Mutations in a helical minibinder modelled against ribonuclease VapC

The binder covered a face of ribonuclease VapC formed mainly by helices and their connecting loops, where a patch of hydrophobic side chains lay within a rim of charged ones. The binder was a 67-residue miniprotein with three helices.

Target sequence: MIVLDTAIVMELIRPEPHRQVMQWLDMQDANQLALTAVTVTELFSAVQALPDPQRQRRVQEALLALLNEEFAERLLPFDAHCALRAAALQADHRRQGVSLDQATLYTAAICLHHQAQLATRQPLDFAHCGLVTVNPWGEQGKPRFHEEAAEYFVMSRK

Starting binder sequence: MERHERLYREIQRDAREVSREMGGGARALVLEALLILLRVARRNNDLELFEDVRRRIRAARERAAER

All structures and binding outcomes described here were computational predictions, and none came from an experiment. Each candidate was made from, and compared with, the best design up to that point, called the reference. Mutations always refer to the binder.

The first candidate, Leu49 to Phe in helix 3, was predicted to bind more loosely than the starting design. Leu49 had made no steady contact, whereas the ring lay against target Arg58. However, binder Ile36 lost target Ala62, binder Asp52 lost target Pro15, and binder Arg56 lost its hydrogen bond to the backbone of target Ile13. The added bulk may have shifted the surrounding interface.

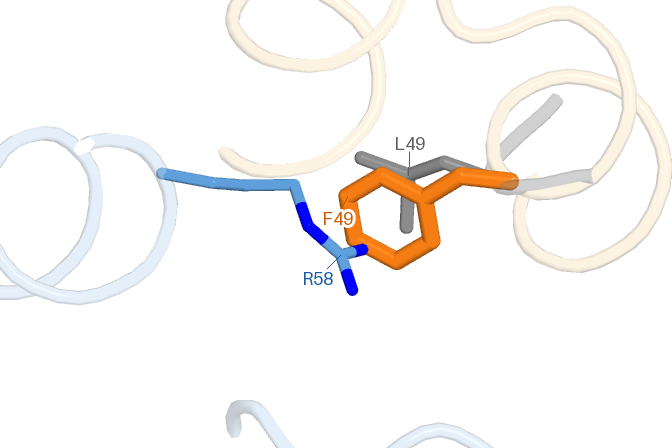
Leu49 to Phe beside target Arg58, with the old side chain in gray, the new one in orange and target residues in blue. Here and below, any dashes link polar atoms that lie close in one sampled model; only those that persist from model to model count as bonds in the text.

Leu29 to Val together with Asp52 to Glu improved predicted binding. At the start of helix 2, valine kept leucine's contacts with target Leu12, Leu33 and Glu70 and exchanged Phe71 for Leu25. In helix 3, the longer glutamate stayed against target Pro15 and added a salt bridge to Arg58. Either change could have been responsible, and both were carried into the new reference.

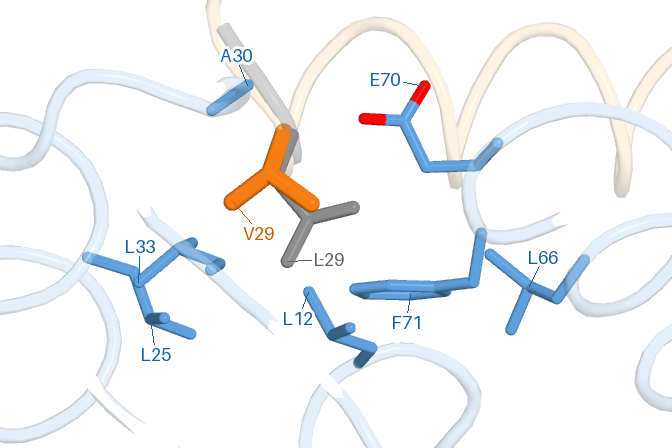
Leu29 to Val among target Leu12, Leu25, Leu33, Glu70 and Phe71.

Following Leu49 to Phe combined with Arg56 to Asn, predicted binding was greatly reduced. No reliable complex was obtained. In the reference, Leu49 rested against target Arg58, while Arg56, also in helix 3, hydrogen-bonded to the backbone of target Leu12 and Arg14 and lay on Pro17. This candidate could not separate the two mutations.

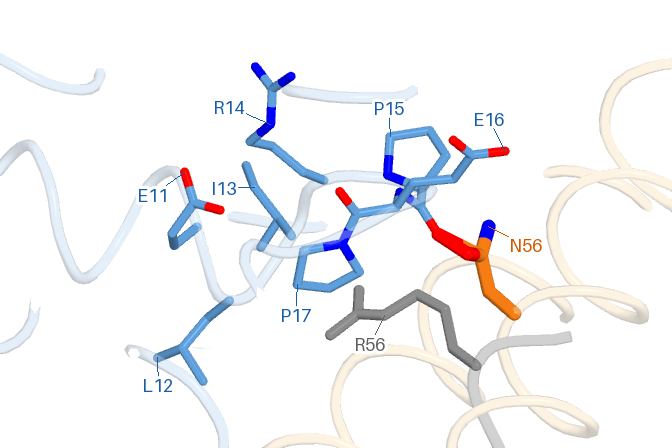
Arg56 to Asn beside the target stretch from Glu11 to Pro17.

With Leu49 to Phe alone, modelled binding was worse than that of the reference. Both side chains touched target Arg58, so the ring brought no new partner. Binder Ala33 lost target Leu12, and binder Ile36 traded target Ala62 for Glu69 and Glu70, again suggesting a displaced interface.

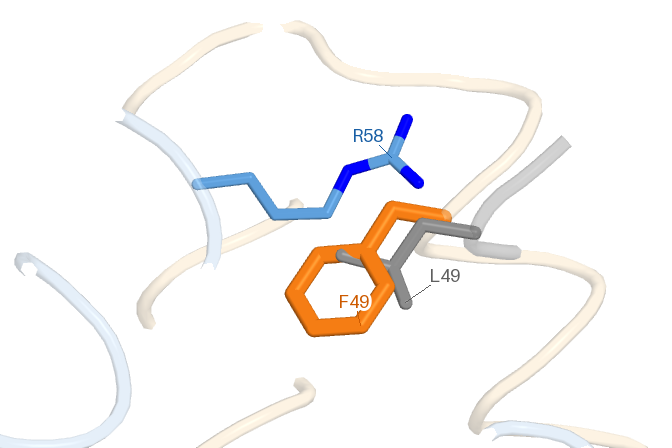
Leu49 to Phe next to target Arg58.

Met22 to His with Leu37 to Phe came next, and predicted affinity fell sharply. Binder Met22, in helix 1, had touched target Asp26, and Leu37, in helix 2, had packed against target Ile13. The candidate could not be placed with confidence. A rigid ring might have crowded the Ile13 site, but the histidine could also have contributed.

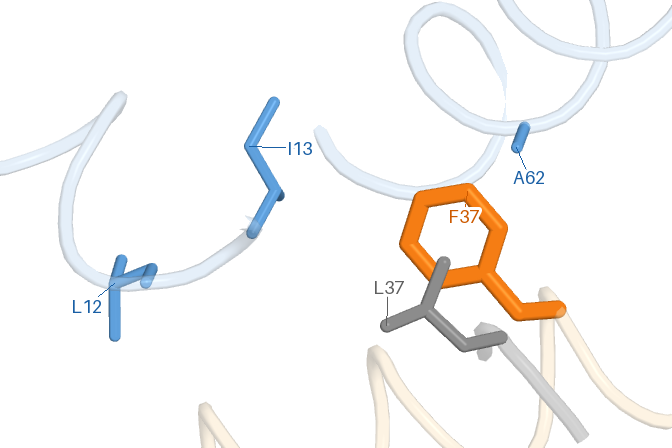
Leu37 to Phe near target Leu12, Ile13 and Ala62.

Leu37 to Pro was predicted to make a much looser binder. No dependable binding arrangement emerged. Proline lacks the backbone amide hydrogen that a helix needs, so it probably distorted helix 2 as well as removing the leucine that met target Ile13.

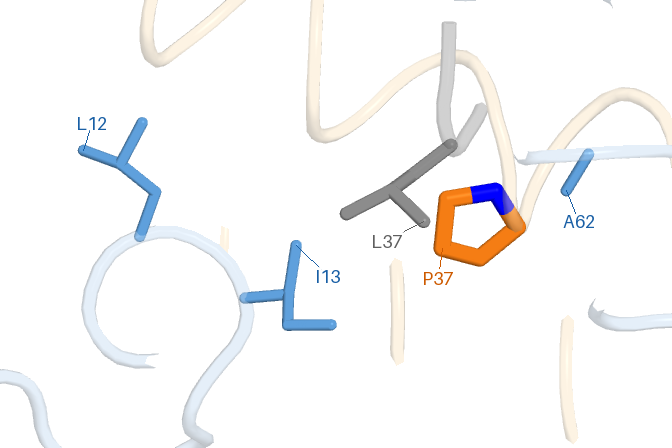
Leu37 to Pro near target Leu12, Ile13 and Ala62.

Arg56 to Asn alone severely weakened predicted binding. The model gave no trustworthy complex from which to read new contacts. The long arginine had donated hydrogen bonds to the backbone of target Leu12 and Arg14, and their loss was a plausible cause in this reference.

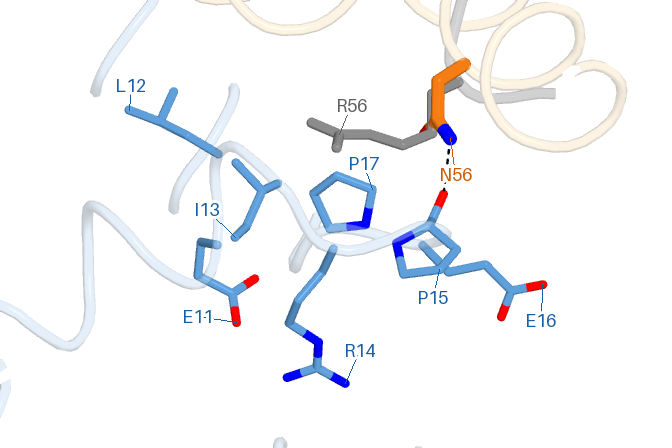
Arg56 to Asn facing target Leu12, Arg14, Pro17 and their neighbours.

After Leu37 to Trp, computed binding was greatly reduced. The indole kept leucine's contact with target Ile13 and extended to Arg58, Val59, Ala62 and Met155, while binder Glu52 came away from target Pro15. The wider contact did not help, perhaps because so large a ring kept the binder from seating properly.

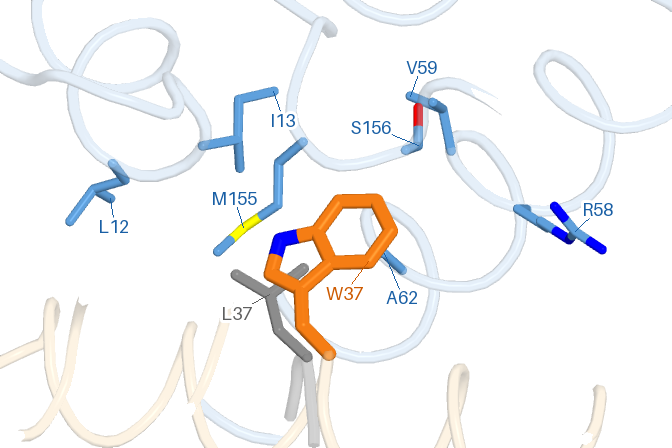
Leu37 to Trp among target Ile13, Arg58, Val59, Ala62 and Met155.

With Glu32 to Tyr in helix 2, predicted binding was far worse than that of the reference. Glu32 had lain against target Glu70, a like charge, so a neutral replacement might have seemed helpful. Yet no confident placement was found, and the contacts did not explain why.

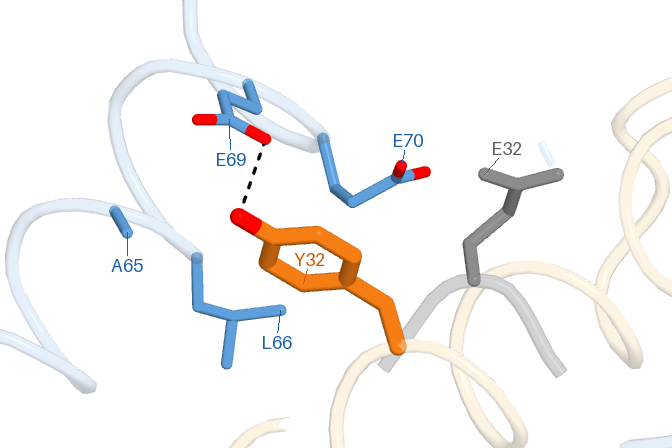
Glu32 to Tyr near target Ala65, Leu66, Glu69 and Glu70.

For Ala60 to Leu in helix 3, predicted affinity dropped steeply. Alanine had no steady partner, and leucine only grazed target Asp26. Despite some new contacts elsewhere, binder Arg27 lost its hydrogen bond to target Asn31, binder Arg63 left target Arg19, and binder Met22 left target Asp26. The larger side chain may have disturbed packing at this end of the interface.

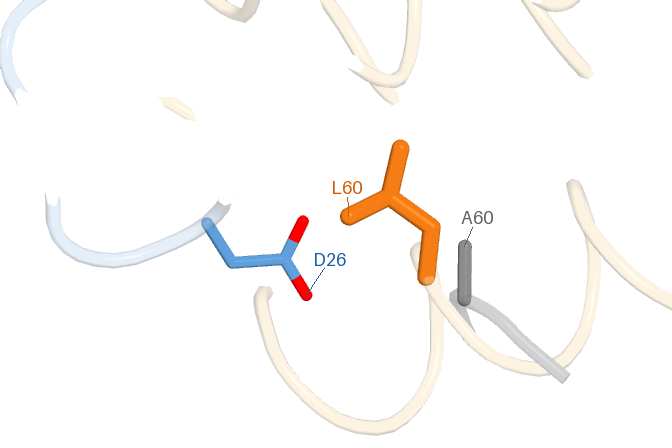
Ala60 to Leu beside target Asp26.

Arg56 to Gln was expected to make a much looser binder. As with asparagine in this reference, the complex could not be modelled reliably. Glutamine can donate hydrogen bonds but is shorter and uncharged, and it may have been a poor substitute at the backbone of target Leu12 and Arg14.

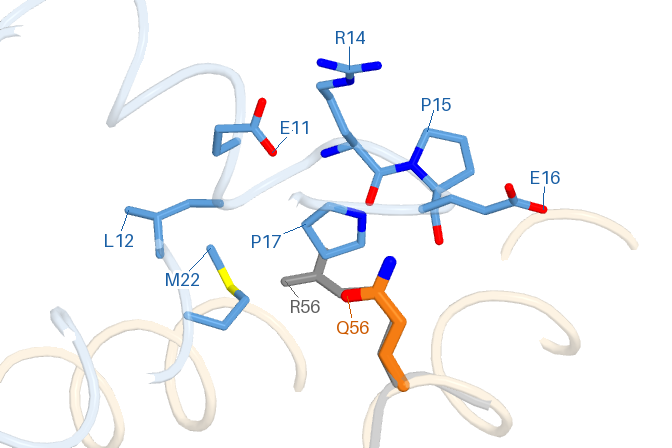
Arg56 to Gln, laid onto the reference's pose, near target Leu12, Arg14, Pro15 and Pro17.

Arg39 to Asn in helix 2 greatly weakened predicted binding. Arginine had formed a salt bridge with target Glu69, which a short, neutral amide could not reproduce. Asparagine is also less suited to helices. Either effect might have mattered, but no credible complex was available to check.

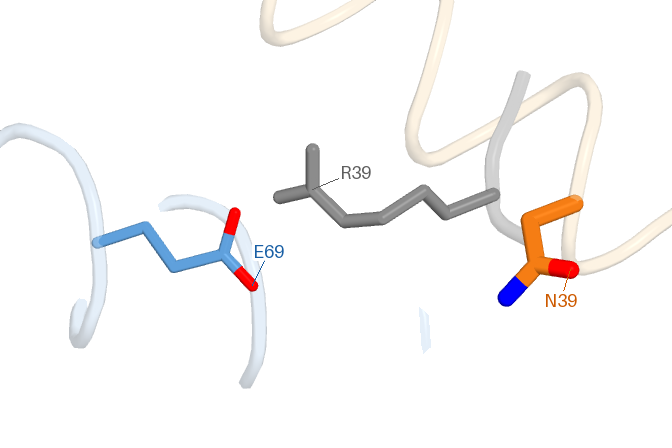
Arg39 to Asn opposite target Glu69.

Following Ala28 to Asn, in the loop before helix 2, predicted binding was enhanced. Alanine had made no steady contact, whereas the amide hydrogen-bonded to target Asp26. Binder Ala26 regained a contact with target Asp29 and binder Val29 reached target Ala30, although binder Met22 left target Asp26. The new bond probably helped secure the loop. This candidate became the reference, carrying Asn28, Val29 and Glu52.

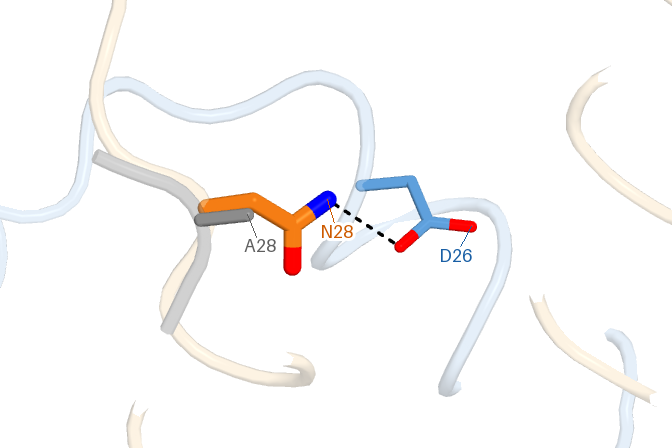
Ala28 to Asn beside target Asp26.

With Leu49 to Phe and Arg67 to Gln, modelled binding was far worse than that of the new reference. Phe49 met target Arg58, where leucine now had no steady contact, and Gln67 gave up the terminal arginine's faint touch on target Asp26. Binder Val29 and Ala33 both lost target Leu12, suggesting that the hydrophobic centre had loosened.

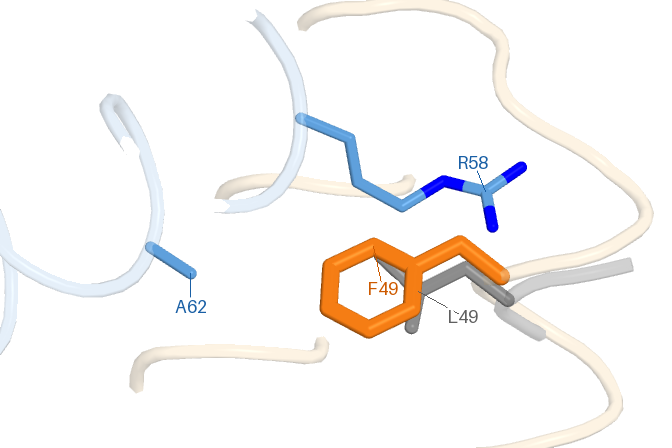
Leu49 to Phe near target Arg58 and Ala62.

Arg56 to Asn was then tried in this reference, and predicted affinity was about maintained. Asparagine stayed on target Pro17 and hydrogen-bonded to the backbone of Pro15 instead of Leu12 and Arg14. Binder Glu52 also regained a salt bridge to target Arg58. Arginine was therefore not indispensable in the models, and Asn28 may have steadied the complex enough to tolerate its loss. The reference was kept.

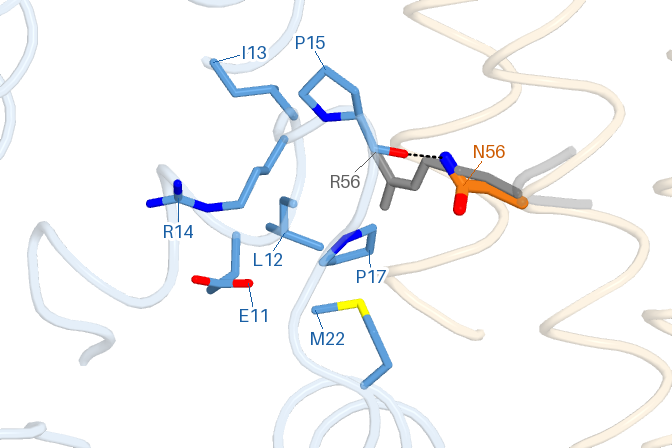
Arg56 to Asn near target Leu12, Arg14, Pro15 and Pro17.

Arg67 to Gln alone was predicted to leave the binder neither tighter nor looser. Only the marginal contact with target Asp26 was lost, and binder Glu52 again paired with target Arg58. This pointed to Phe49 as the likelier cause of the loss when the two were combined. The mutation was not retained.

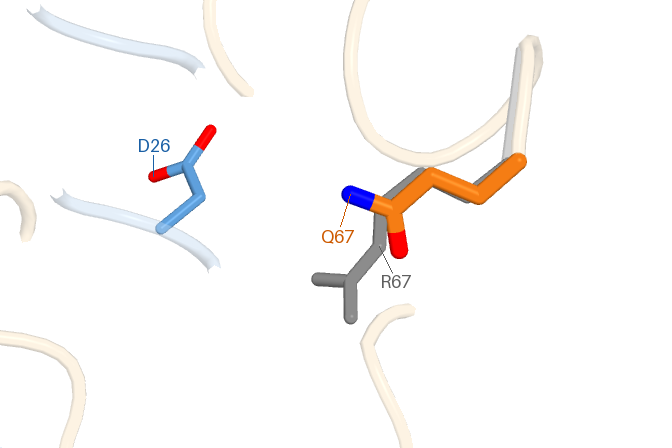
Arg67 to Gln near target Asp26.

Ala33 to Leu with Leu37 to Ile greatly weakened predicted binding. In the middle of helix 2, the new leucine kept alanine's contact with target Leu12 and added Leu66 and Glu70. At position 37, light contacts with target Leu12, Ile13 and Ala62 gave way to light ones with Ala62 and Leu66. Binder Val29 lost target Leu12 and Glu70, and binder Glu52 lost target Pro15. Extra bulk, altered branching or both may have displaced the helix.

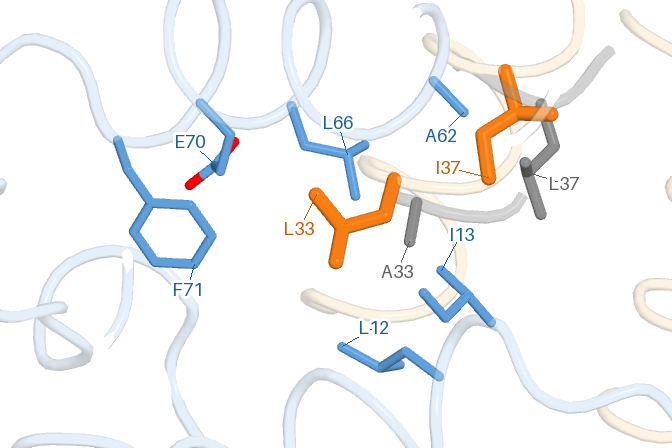
Ala33 to Leu and Leu37 to Ile among target Leu12, Ile13, Ala62, Leu66, Glu70 and Phe71.

Following Val40 to Arg and Glu48 to Asn, predicted binding was sharply reduced. Val40, in helix 2, had rested on target Glu61, and Glu48, in helix 3, had formed a salt bridge with target Arg58. No convincing complex remained. Adding a positive charge and removing a negative one near that arginine may have been unfavorable, although neither change was tested alone.

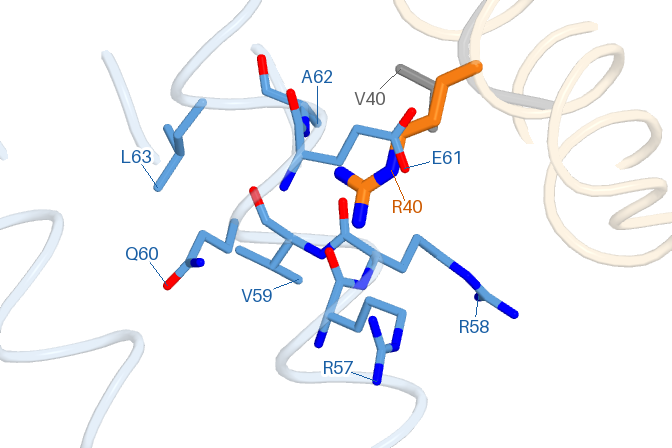
Val40 to Arg, laid onto the reference's pose, beside target residues Arg57 to Leu63.

With Arg43 to Lys and Glu48 to Asp, computed binding was on par with that of the reference. Salt bridges from binder Arg43, in helix 2, to target Glu61 and from Glu48 to target Arg58 both faded to slight contacts. The shorter side chains kept their charges, which may have sufficed at this edge. Neither was adopted.

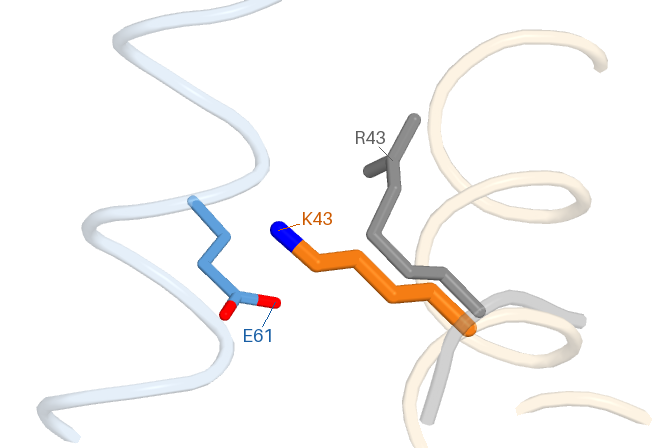
Arg43 to Lys opposite target Glu61.

The best design overall thus carried Ala28 to Asn, Leu29 to Val and Asp52 to Glu. It was predicted to bind far better than the starting design, with a confidently modelled interface.

Final binder sequence: MERHERLYREIQRDAREVSREMGGGARNVVLEALLILLRVARRNNDLELFEEVRRRIRAARERAAER

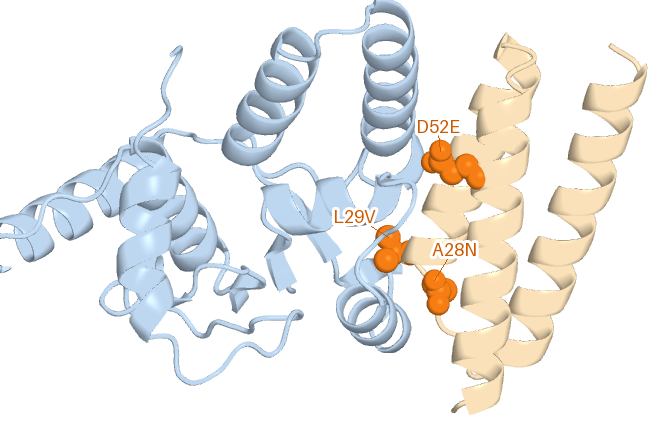
The final complex, with the target in pale blue, the binder in pale orange and the side chains that differ from the start as orange spheres.

The predictions favored compact hydrophobic side chains along binder helix 2, with Val29, Val30, Ala33 and Ile36 covering target Leu12, Met22, Leu25, Leu33 and Leu66, and with leucine kept at position 37. Around this centre they favored polar partners: binder Asn28 for target Asp26, binder Arg39 for target Glu69, and a hydrogen-bond donor at position 56 for the target backbone between Leu12 and Pro15, arginine being the most dependable. The best model also placed binder Arg43 by target Glu61 and binder Asp46 and Glu48 by target Arg58, while binder Arg27, Arg63 and Glu66 paired with target Glu70, Asp26 and Arg19, respectively, in salt bridges left untested by mutation. The predictions disfavored proline in helix 2 and larger side chains at positions 32, 37, 49 and 60, even where these reached more of the target.